Nanobody variants against the Corynebacterium cell filamentation protein Fic

This site on Fic is mostly helical, with aliphatic and aromatic side chains interspersed with glutamates and glutamines. The chemical problem is to cover the oily surface without leaving polar groups cut off from both water and a bonding partner.

Target sequence: MGFPSLSGEQLLIIADVFCAEYDVDVADFSALYAAASVTRAQFSGIRVHTPDTVGPALAATIIKLAPLTDRNAEFSEQVLLVYQAYLELFG

Starting nanobody: EVQLVESGGGLVQPGGSLTLSCAASGFIDVLFAMAWYRQAPGKKRELVAGINPIGDTNYADSVKGRFTISRDNAKNSVYLQMNSLRAEDTAVYYCAALAVSSRGASFNDYWGQGTLVTVSS

Predicted complex (target, then binder):
């Protein structure tokens, strides 16, 4: 059985909660959606990440792309926790 | 505080149908995902079906084609339509949610108390 990916829309839901809490904004929506796409990444039809590596990869990509105006490191940690809970609940 | 209440469990014959309901109430800001789990006596709790706010669904292989999860966002409710029931479906069914309370800022998982489904001749 595969594991769930995270859509850009789902990541935006997490971002909206985070941004309201910490009084920051999304600076680059394209970066946010690009980060979410890491969870669906494939090479030759084979998913790049496993259930164990996908969360950390998403978090690292958020730090690299910096989609928020500030606090992208903290945002990446929140996203990792939420996605891990989502994988447990939904997968 | 988010509270989940399951209903619709009961006794049903093999081949029968049953609809479970789960209503989320309390101070709800965001419902990120909702799911049904089940636990039969002596077995580990297992995922049955899940649904996210975009409408994507996921099912355990053992229930695909027989069970359908759906949701009503206006009522903060999720439903599990169970068809072609088998003895192996006998379990306590739990509703679970990954949500943000309107009084909190972080995501938490919430669980209902469970509703018993018995499939027996």
């Amino acid at each position: 059985m595969g594991f769930p990916s995270l859509s850009g829309e789902q990541l935006l839901i997490i971002a909206d909660v985070f941004c309201a809490e910490y009084d920051v904004d999304v600076a680059d929506f394209s970066a946010l959606y690009a980060a979410a796409s890491v969870t669906r990444a494939q090479f030759s039809g084979i998913r790049v990440h496993t259930p164990d590596t996908v969360g950390p990869a998403l978090a690292a990509t958020i730090i690299k792309l910096a989609p928020l105006t500030d606090r992208n490191a903290e945002f990446s940690e929140q996203v990792l926790l939420v996605y891990q809970a989502y994988l447990e609940l939904f997968g | 505080e988010v509270q989940l209440v399951e209903s619709g469990g009961g006794l049903v014959q093999p081949g029968g149908s049953l609809t479970l309901s789960c209503a989320a109430s309390g101070f709800i800001d965001v419902l990120f995902a909702m799911a049904w789990y089940r636990q039969a006596p002596g077995k580990k709790r297992e995922l049955v079906a899940g649904i996210n706010p975009i409408g994507d669904t996921n099912y355990a292989d053992s229930v695909k084609g027989r069970f359908t999860i759906s949701r009503d966002n206006a009522k903060n409710s999720v439903y599990l339509q169970m068809n072609s029931l088998r003895a192996e479906d006998t379990a306590v069914y739990y509703c679970a949610a990954l949500a943000v309370s309107s009084r909190g800022a972080s995501f938490n998982d919430y669980w209902g108390q469970g509703t018993l489904v018995t499939v027996s001749s």

All structures and binding outcomes here are computed predictions, and none comes from an assay. Numbering runs sequentially along each chain rather than following an antibody scheme. Every swap is in the binder, and each variant is built from and compared with the incumbent, the best design so far.

1. A35 in CDR1 rests against target L89, and G50 in CDR2 grazes target F90. How do A35→I and G50→I affect binding?

Prediction: The variant probably falls far short of the starting design, which stays. No reliable pose emerges. Two branched side chains may be too bulky for spaces that held a methyl group and a hydrogen.

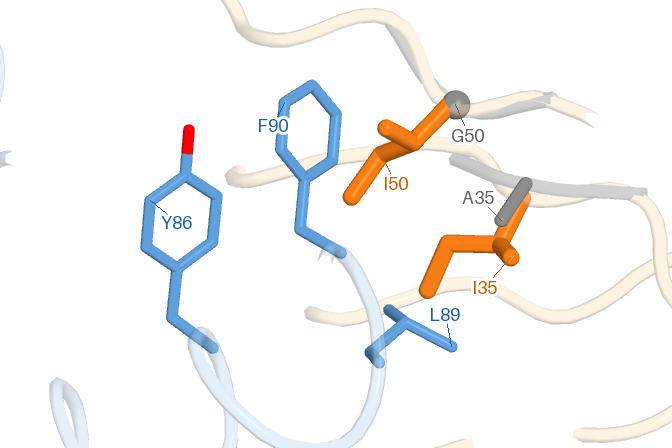
G50→I and A35→I laid onto the earlier pose, with old side chains gray, new ones orange, and target Y86, L89 and F90 blue. The close-ups each come from a single predicted structure, whose polar contacts are dashed; the text follows the consensus of the predictions, so the two can differ.

2. F32 in CDR1 nestles among target L6, Q10, I13, I14 and Y86, while I51 in CDR2 skims target F90. Would F32→K with I51→V bind more weakly or more strongly?

Prediction: Far more weakly, most likely. The binder cannot be placed with confidence. Putting a charge into a largely oily pocket is the plausible cost, though the swaps are not separated.

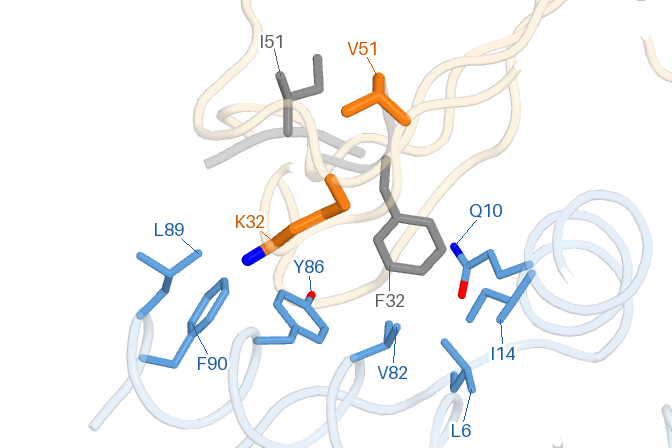
F32→K and I51→V with target L6, Q10, I14, V82, Y86, L89 and F90.

3. P53 in CDR2 hardly reaches target I13, and V100 in CDR3 leans on target V17. Is P53→I with V100→L affinity-enhancing, affinity-reducing or neutral?

Prediction: Strongly enhancing, and both swaps enter the incumbent. I53 now presses on target I13, and L100 spans target I14, V17 and V82. The backbones of binder G104 and A105 gain hydrogen bonds to target E21 and Q78 respectively, while binder F107 gives up target I14 and V17. Fuller hydrophobic coverage and a resettled CDR3 may both contribute.

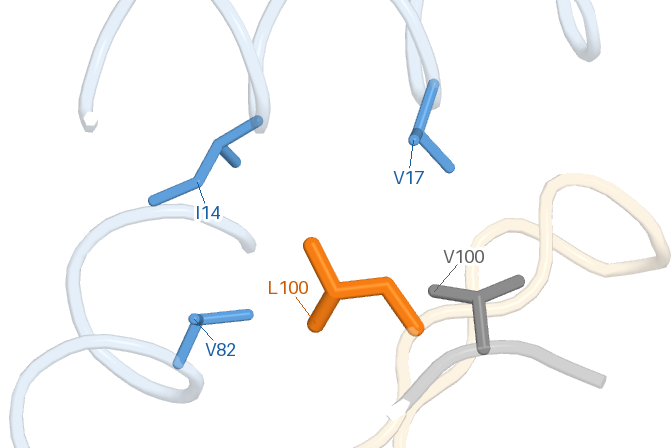
V100→L with target I14, V17 and V82.

4. N58 in CDR2 lies against target F90 and hydrogen-bonds to its backbone; S102 in CDR3 brushes target V17, A20 and E21. How does N58→K with S102→T compare with the incumbent?

Prediction: It probably matches the incumbent and is not kept. K58 preserves both interactions, and T102 settles against target V17, apparently too small an addition to matter.

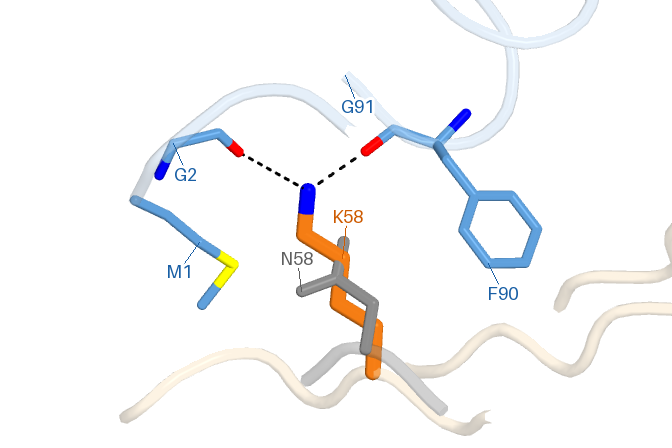
N58→K with target M1, G2, F90 and G91.

5. In CDR3, S101 grazes target V17, and the G104 backbone hydrogen-bonds to target E21. Would S101→F with G104→R weaken or strengthen binding?

Prediction: Strengthen it, most likely, and both swaps carry forward. F101 still only grazes target V17, but the R104 backbone bonds to both E21 and Y22 of the target. No salt bridge appears, so the benefit may lie in loop shape, which either swap could influence.

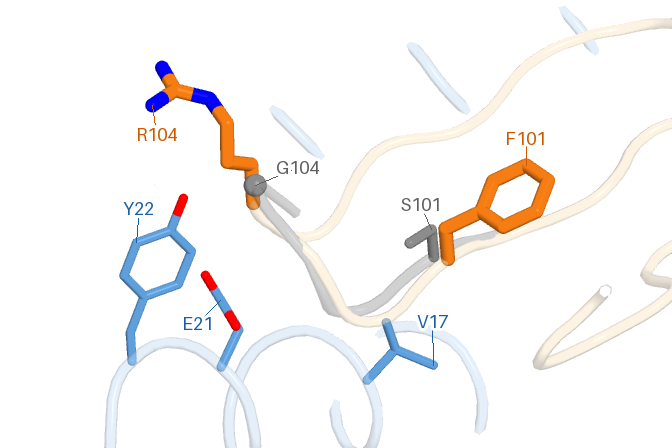
G104→R and S101→F with target V17, E21 and Y22.

6. N52 in CDR2 touches and hydrogen-bonds to target Y86; S106 in CDR3 skims target Q78. Does N52→Q with S106→R raise affinity, lower it or leave it alone?

Prediction: It lowers affinity sharply. Q52 keeps its contacts and adds a hydrogen bond to target Q10, but binder Y37 and N58 lose theirs to the backbone of target E88 and F90. The longer side chains may nudge the binder out of register.

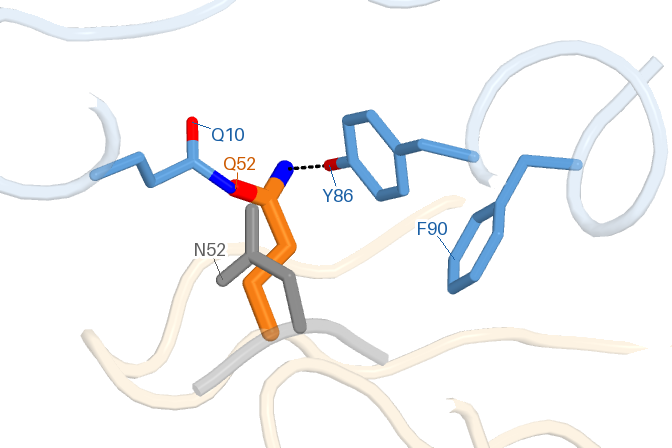
N52→Q with target Q10, Y86 and F90.

7. A33 in CDR1 sits against target Y86 and F90, and binder N52 bonds to that same tyrosine. How does A33→V with N52→D perform?

Prediction: Probably level with the incumbent, which stays. V33 adds target L89, as does binder W111, and D52 bonds to target Q10 and Y86. However, binder A35 and L47 lose target L89 and F90 respectively, so gains and losses seem to cancel.

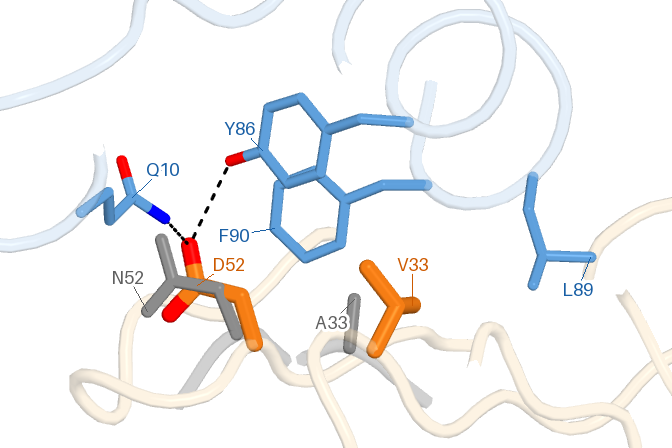
N52→D and A33→V with target Q10, Y86, L89 and F90.

8. Binder I53 rests on target I13, and A96 in CDR3 scarcely meets target L89. Would binding be weaker or stronger with I53→V and A96→Y?

Prediction: Much weaker, most likely. V53 retains its partner and Y96 presses on target L89, but binder Y37 and N58 lose their bonds to the backbone of target E88 and F90, and binder F32 leaves target I13. The large tyrosine may wedge the surfaces apart.

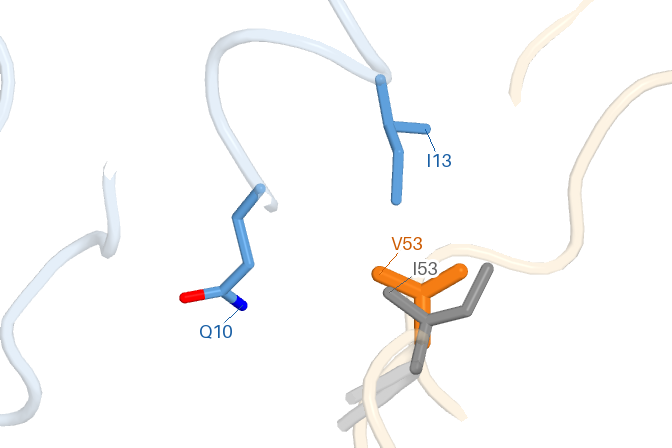
I53→V with target Q10 and I13.

9. Binder F32 occupies the pocket around target I14 and Y86, while L100 contacts target I14 and V82. Is F32→L with L100→M enhancing, reducing or neutral for affinity?

Prediction: Strongly reducing, with no dependable pose. Both replacements are hydrophobic, which suggests that oiliness alone is insufficient and that shape matters at one or both positions.

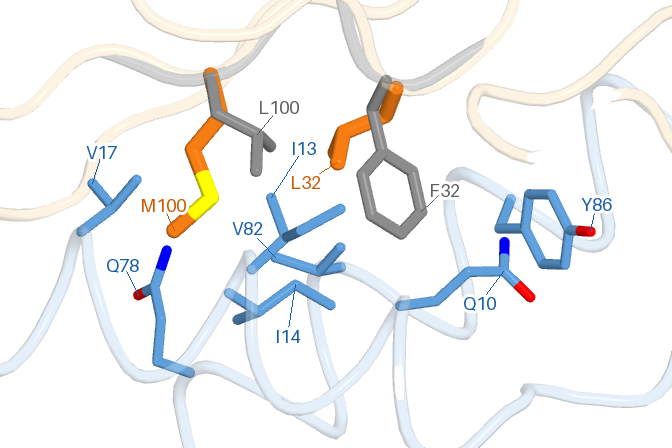
F32→L and L100→M with target Q10, I13, I14, V17, Q78, V82 and Y86.

10. D109 in CDR3 makes no lasting contact with the target. How does D109→T affect the binder?

Prediction: The variant probably outperforms the incumbent and takes its place. T109 only brushes target A85, and binder N58 loses its bond to the backbone of target F90, so the contacts do not explain the gain. Removing a negative charge near a glutamate-bearing surface is one possibility.

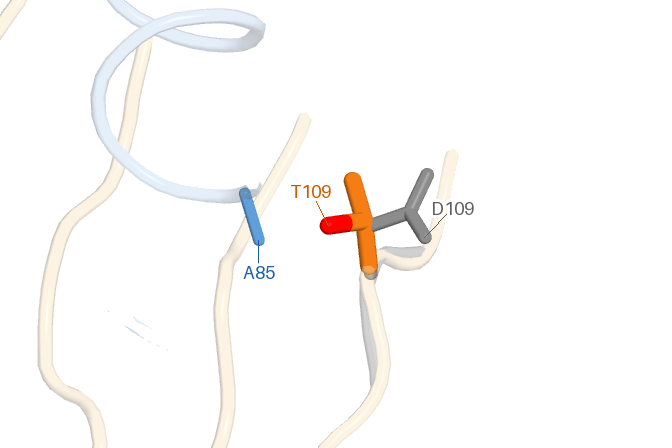
D109→T with target A85.

11. Binder N58 now just skims target F90, as binder F101 does target V17. Would N58→I with F101→W bind more weakly or more strongly?

Prediction: Probably neither, so the incumbent holds. I58 lies against target F90, while W101 stays peripheral. Binder L100 and A105 pick up target V17 and E21, but R104 loses its backbone bond to target Y22, perhaps offsetting the extra packing.

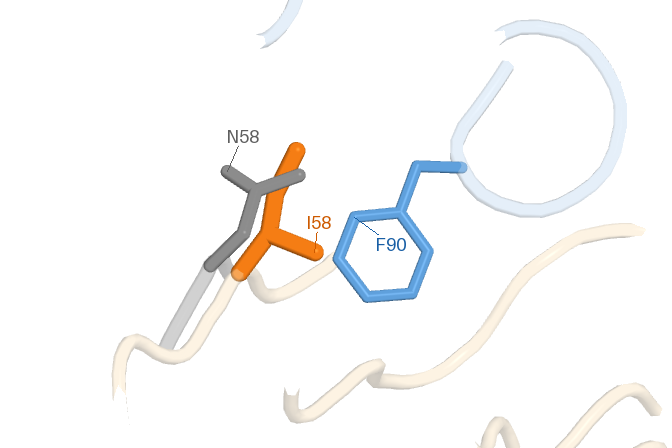
N58→I with target F90.

12. V30 in CDR1 touches target I13, and F107 in CDR3 covers target L81, V82 and A85. Does V30→M with F107→M enhance, reduce or preserve affinity?

Prediction: It reduces affinity greatly. The methionines keep the same partners, but binder N52 loses target F90 and binder L100 loses target I14. A flexible chain may brace the interface less well than a ring at 107, although position 30 could also be responsible.

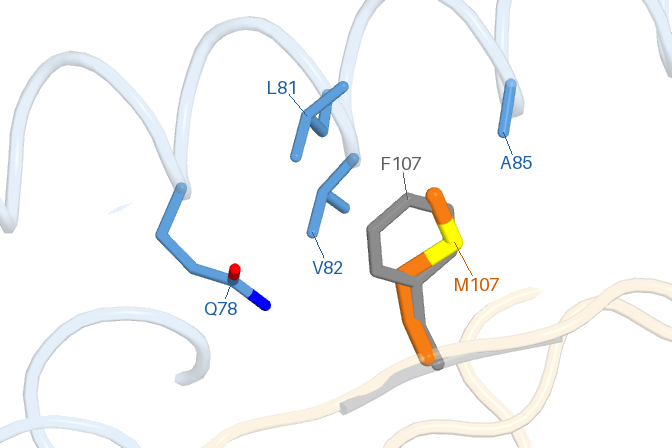
F107→M with target Q78, L81, V82 and A85.

13. Binder F32 reaches target L6 among its pocket contacts, and the R104 backbone bonds to target E21 and Y22. How does F32→Y with R104→Q measure up?

Prediction: It probably equals the incumbent and is not adopted. Y32 trades target L6 for V82 and hydrogen-bonds to the backbone of target Q10. Q104 keeps both backbone bonds. Retaining the ring seems sufficient at 32, and the bonds at 104 evidently need no arginine.

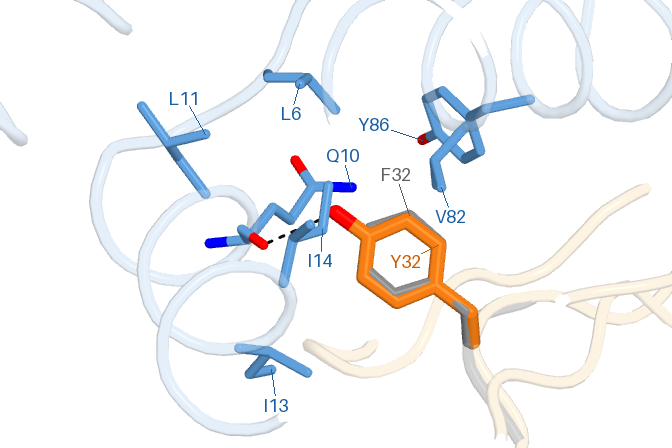
F32→Y with target L6, Q10, L11, I13, I14, V82 and Y86.

14. Binder A35 meets target L89, and L100 meets target I14 and V82. Would A35→L with L100→F loosen or tighten binding?

Prediction: Loosen it greatly, most likely. L35 adds target F90 and F100 adds target V17, yet hydrogen bonds vanish between binder Y37 and target E88, and between binder R104 and target Y22. Crowding is a reasonable inference, consistent with the earlier variant carrying isoleucine at 35.

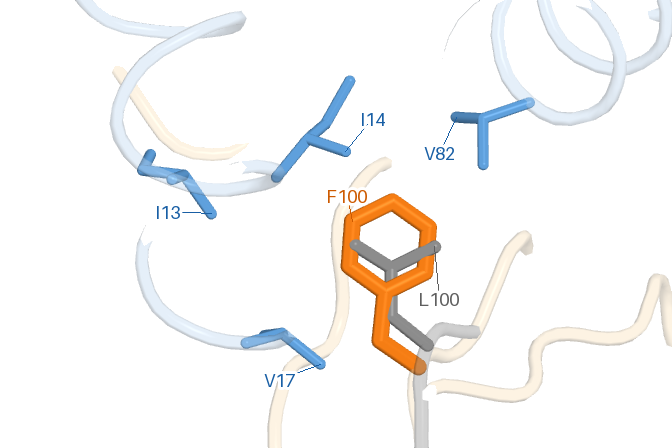
L100→F with target I13, I14, V17 and V82.

15. Binder F32 and L100 both bear on target I14, with L100 also on target V82. Is F32→L with L100→I affinity-enhancing, affinity-reducing or neutral?

Prediction: Affinity-reducing. L32 makes only glancing contact with the pocket, and I100 rests on target V17 instead of I14 and V82. Leucine seems too small to replace the ring, and isoleucine may branch too early to reach as leucine does.

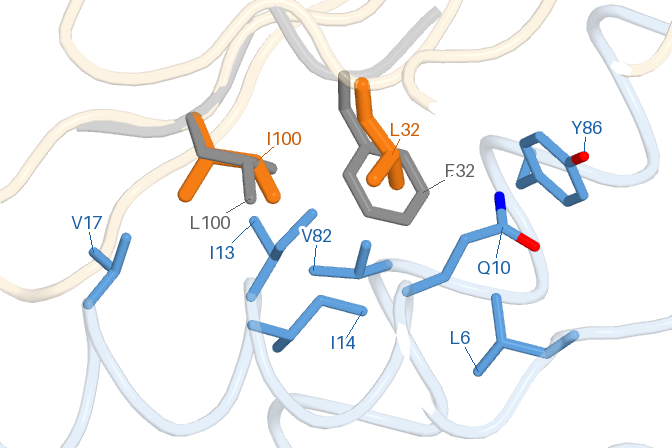
F32→L and L100→I with target L6, Q10, I13, I14, V17, V82 and Y86.

16. Binder F32 contacts target L6, Q10, I13, I14 and Y86, while the R104 backbone holds target E21 and Y22. How does F32→S with R104→Y fare?

Prediction: It probably trails the incumbent by a wide margin, and no trustworthy pose results. Serine would leave the pocket largely empty, though a cost from Y104 cannot be excluded.

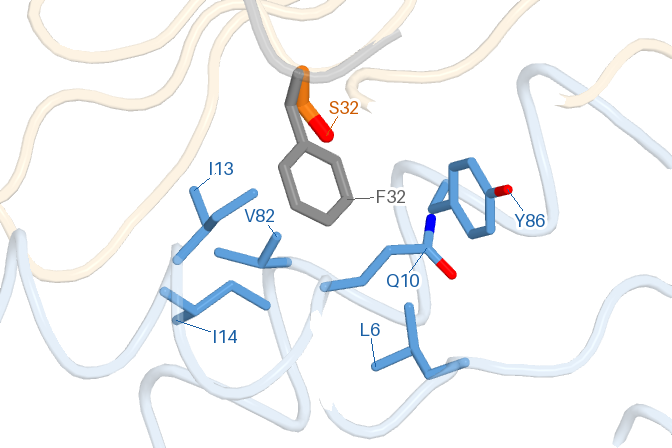
F32→S laid onto the earlier pose, with target L6, Q10, I13, I14, V82 and Y86.

17. Binder L100 sits against target I14 and V82. Would L100→R alone make binding weaker or stronger?

Prediction: Weaker, most likely. R100 leaves both partners, lies along target V17 and forms a salt bridge with target E21. Binder V30 and F32 also lose target I13. The charge pair apparently cannot repay the lost hydrophobic packing.

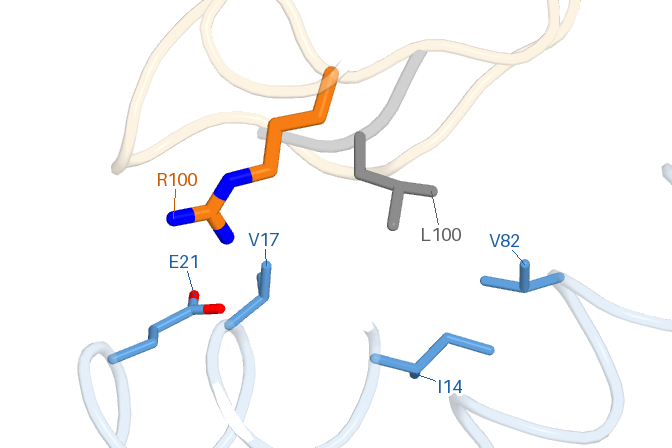
L100→R with target I14, V17, E21 and V82.

18. Binder F107 lies across target L81, V82 and A85. Is F107→W enhancing, reducing or neutral for affinity?

Prediction: Neutral, and the swap is not kept. W107 covers the same residues, suggesting that this patch accepts a larger ring without rewarding it.

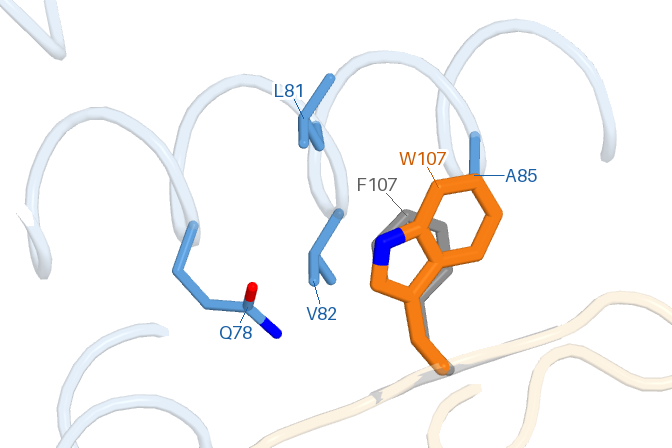
F107→W with target Q78, L81, V82 and A85.

The best design overall is variant 10, which carries P53→I, V100→L, S101→F, G104→R and D109→T. Its interface is confidently modelled, and it is predicted to bind far better than the start.

Final sequence: EVQLVESGGGLVQPGGSLTLSCAASGFIDVLFAMAWYRQAPGKKRELVAGINIIGDTNYADSVKGRFTISRDNAKNSVYLQMNSLRAEDTAVYYCAALALFSRRASFNTYWGQGTLVTVSS

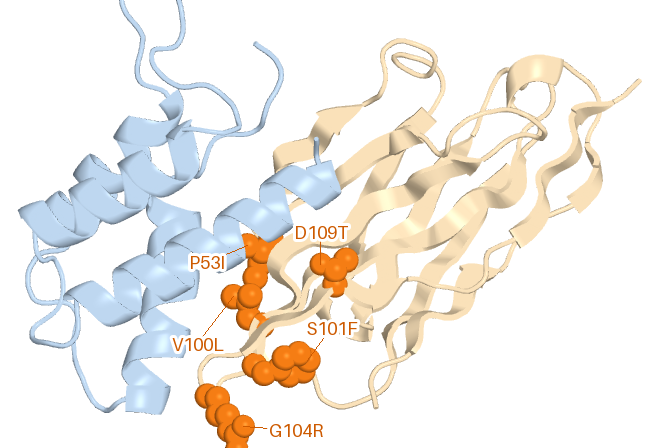
The whole final complex, with the target pale blue, the binder pale orange and side chains that differ from the start as orange spheres.

The predictions favor a binder that fits this target's oily helices closely. Binder position 32 suits an aromatic ring, phenylalanine or tyrosine, in the pocket around target I14 and Y86. Position 107 suits phenylalanine or tryptophan over target L81, V82 and A85. Leucine at 100, on target I14 and V82, is favored together with isoleucine at 53, on target I13.

Around that core, the favored designs keep hydrogen bonds from framework Y37 to the backbone of target E88 and L89, from position 52 to target Y86, and from the CDR3 backbone to target E21, Y22 and Q78. Threonine is preferred to aspartate at 109, while position 58 appears tolerant.

The predictions argue against arginine at 100 and, less certainly because those swaps come in pairs, against losing the ring at 32 or 107 or adding bulk at 35, 50 or 96. A new contact is not expected to help if it displaces the packing and hydrogen bonds already in place.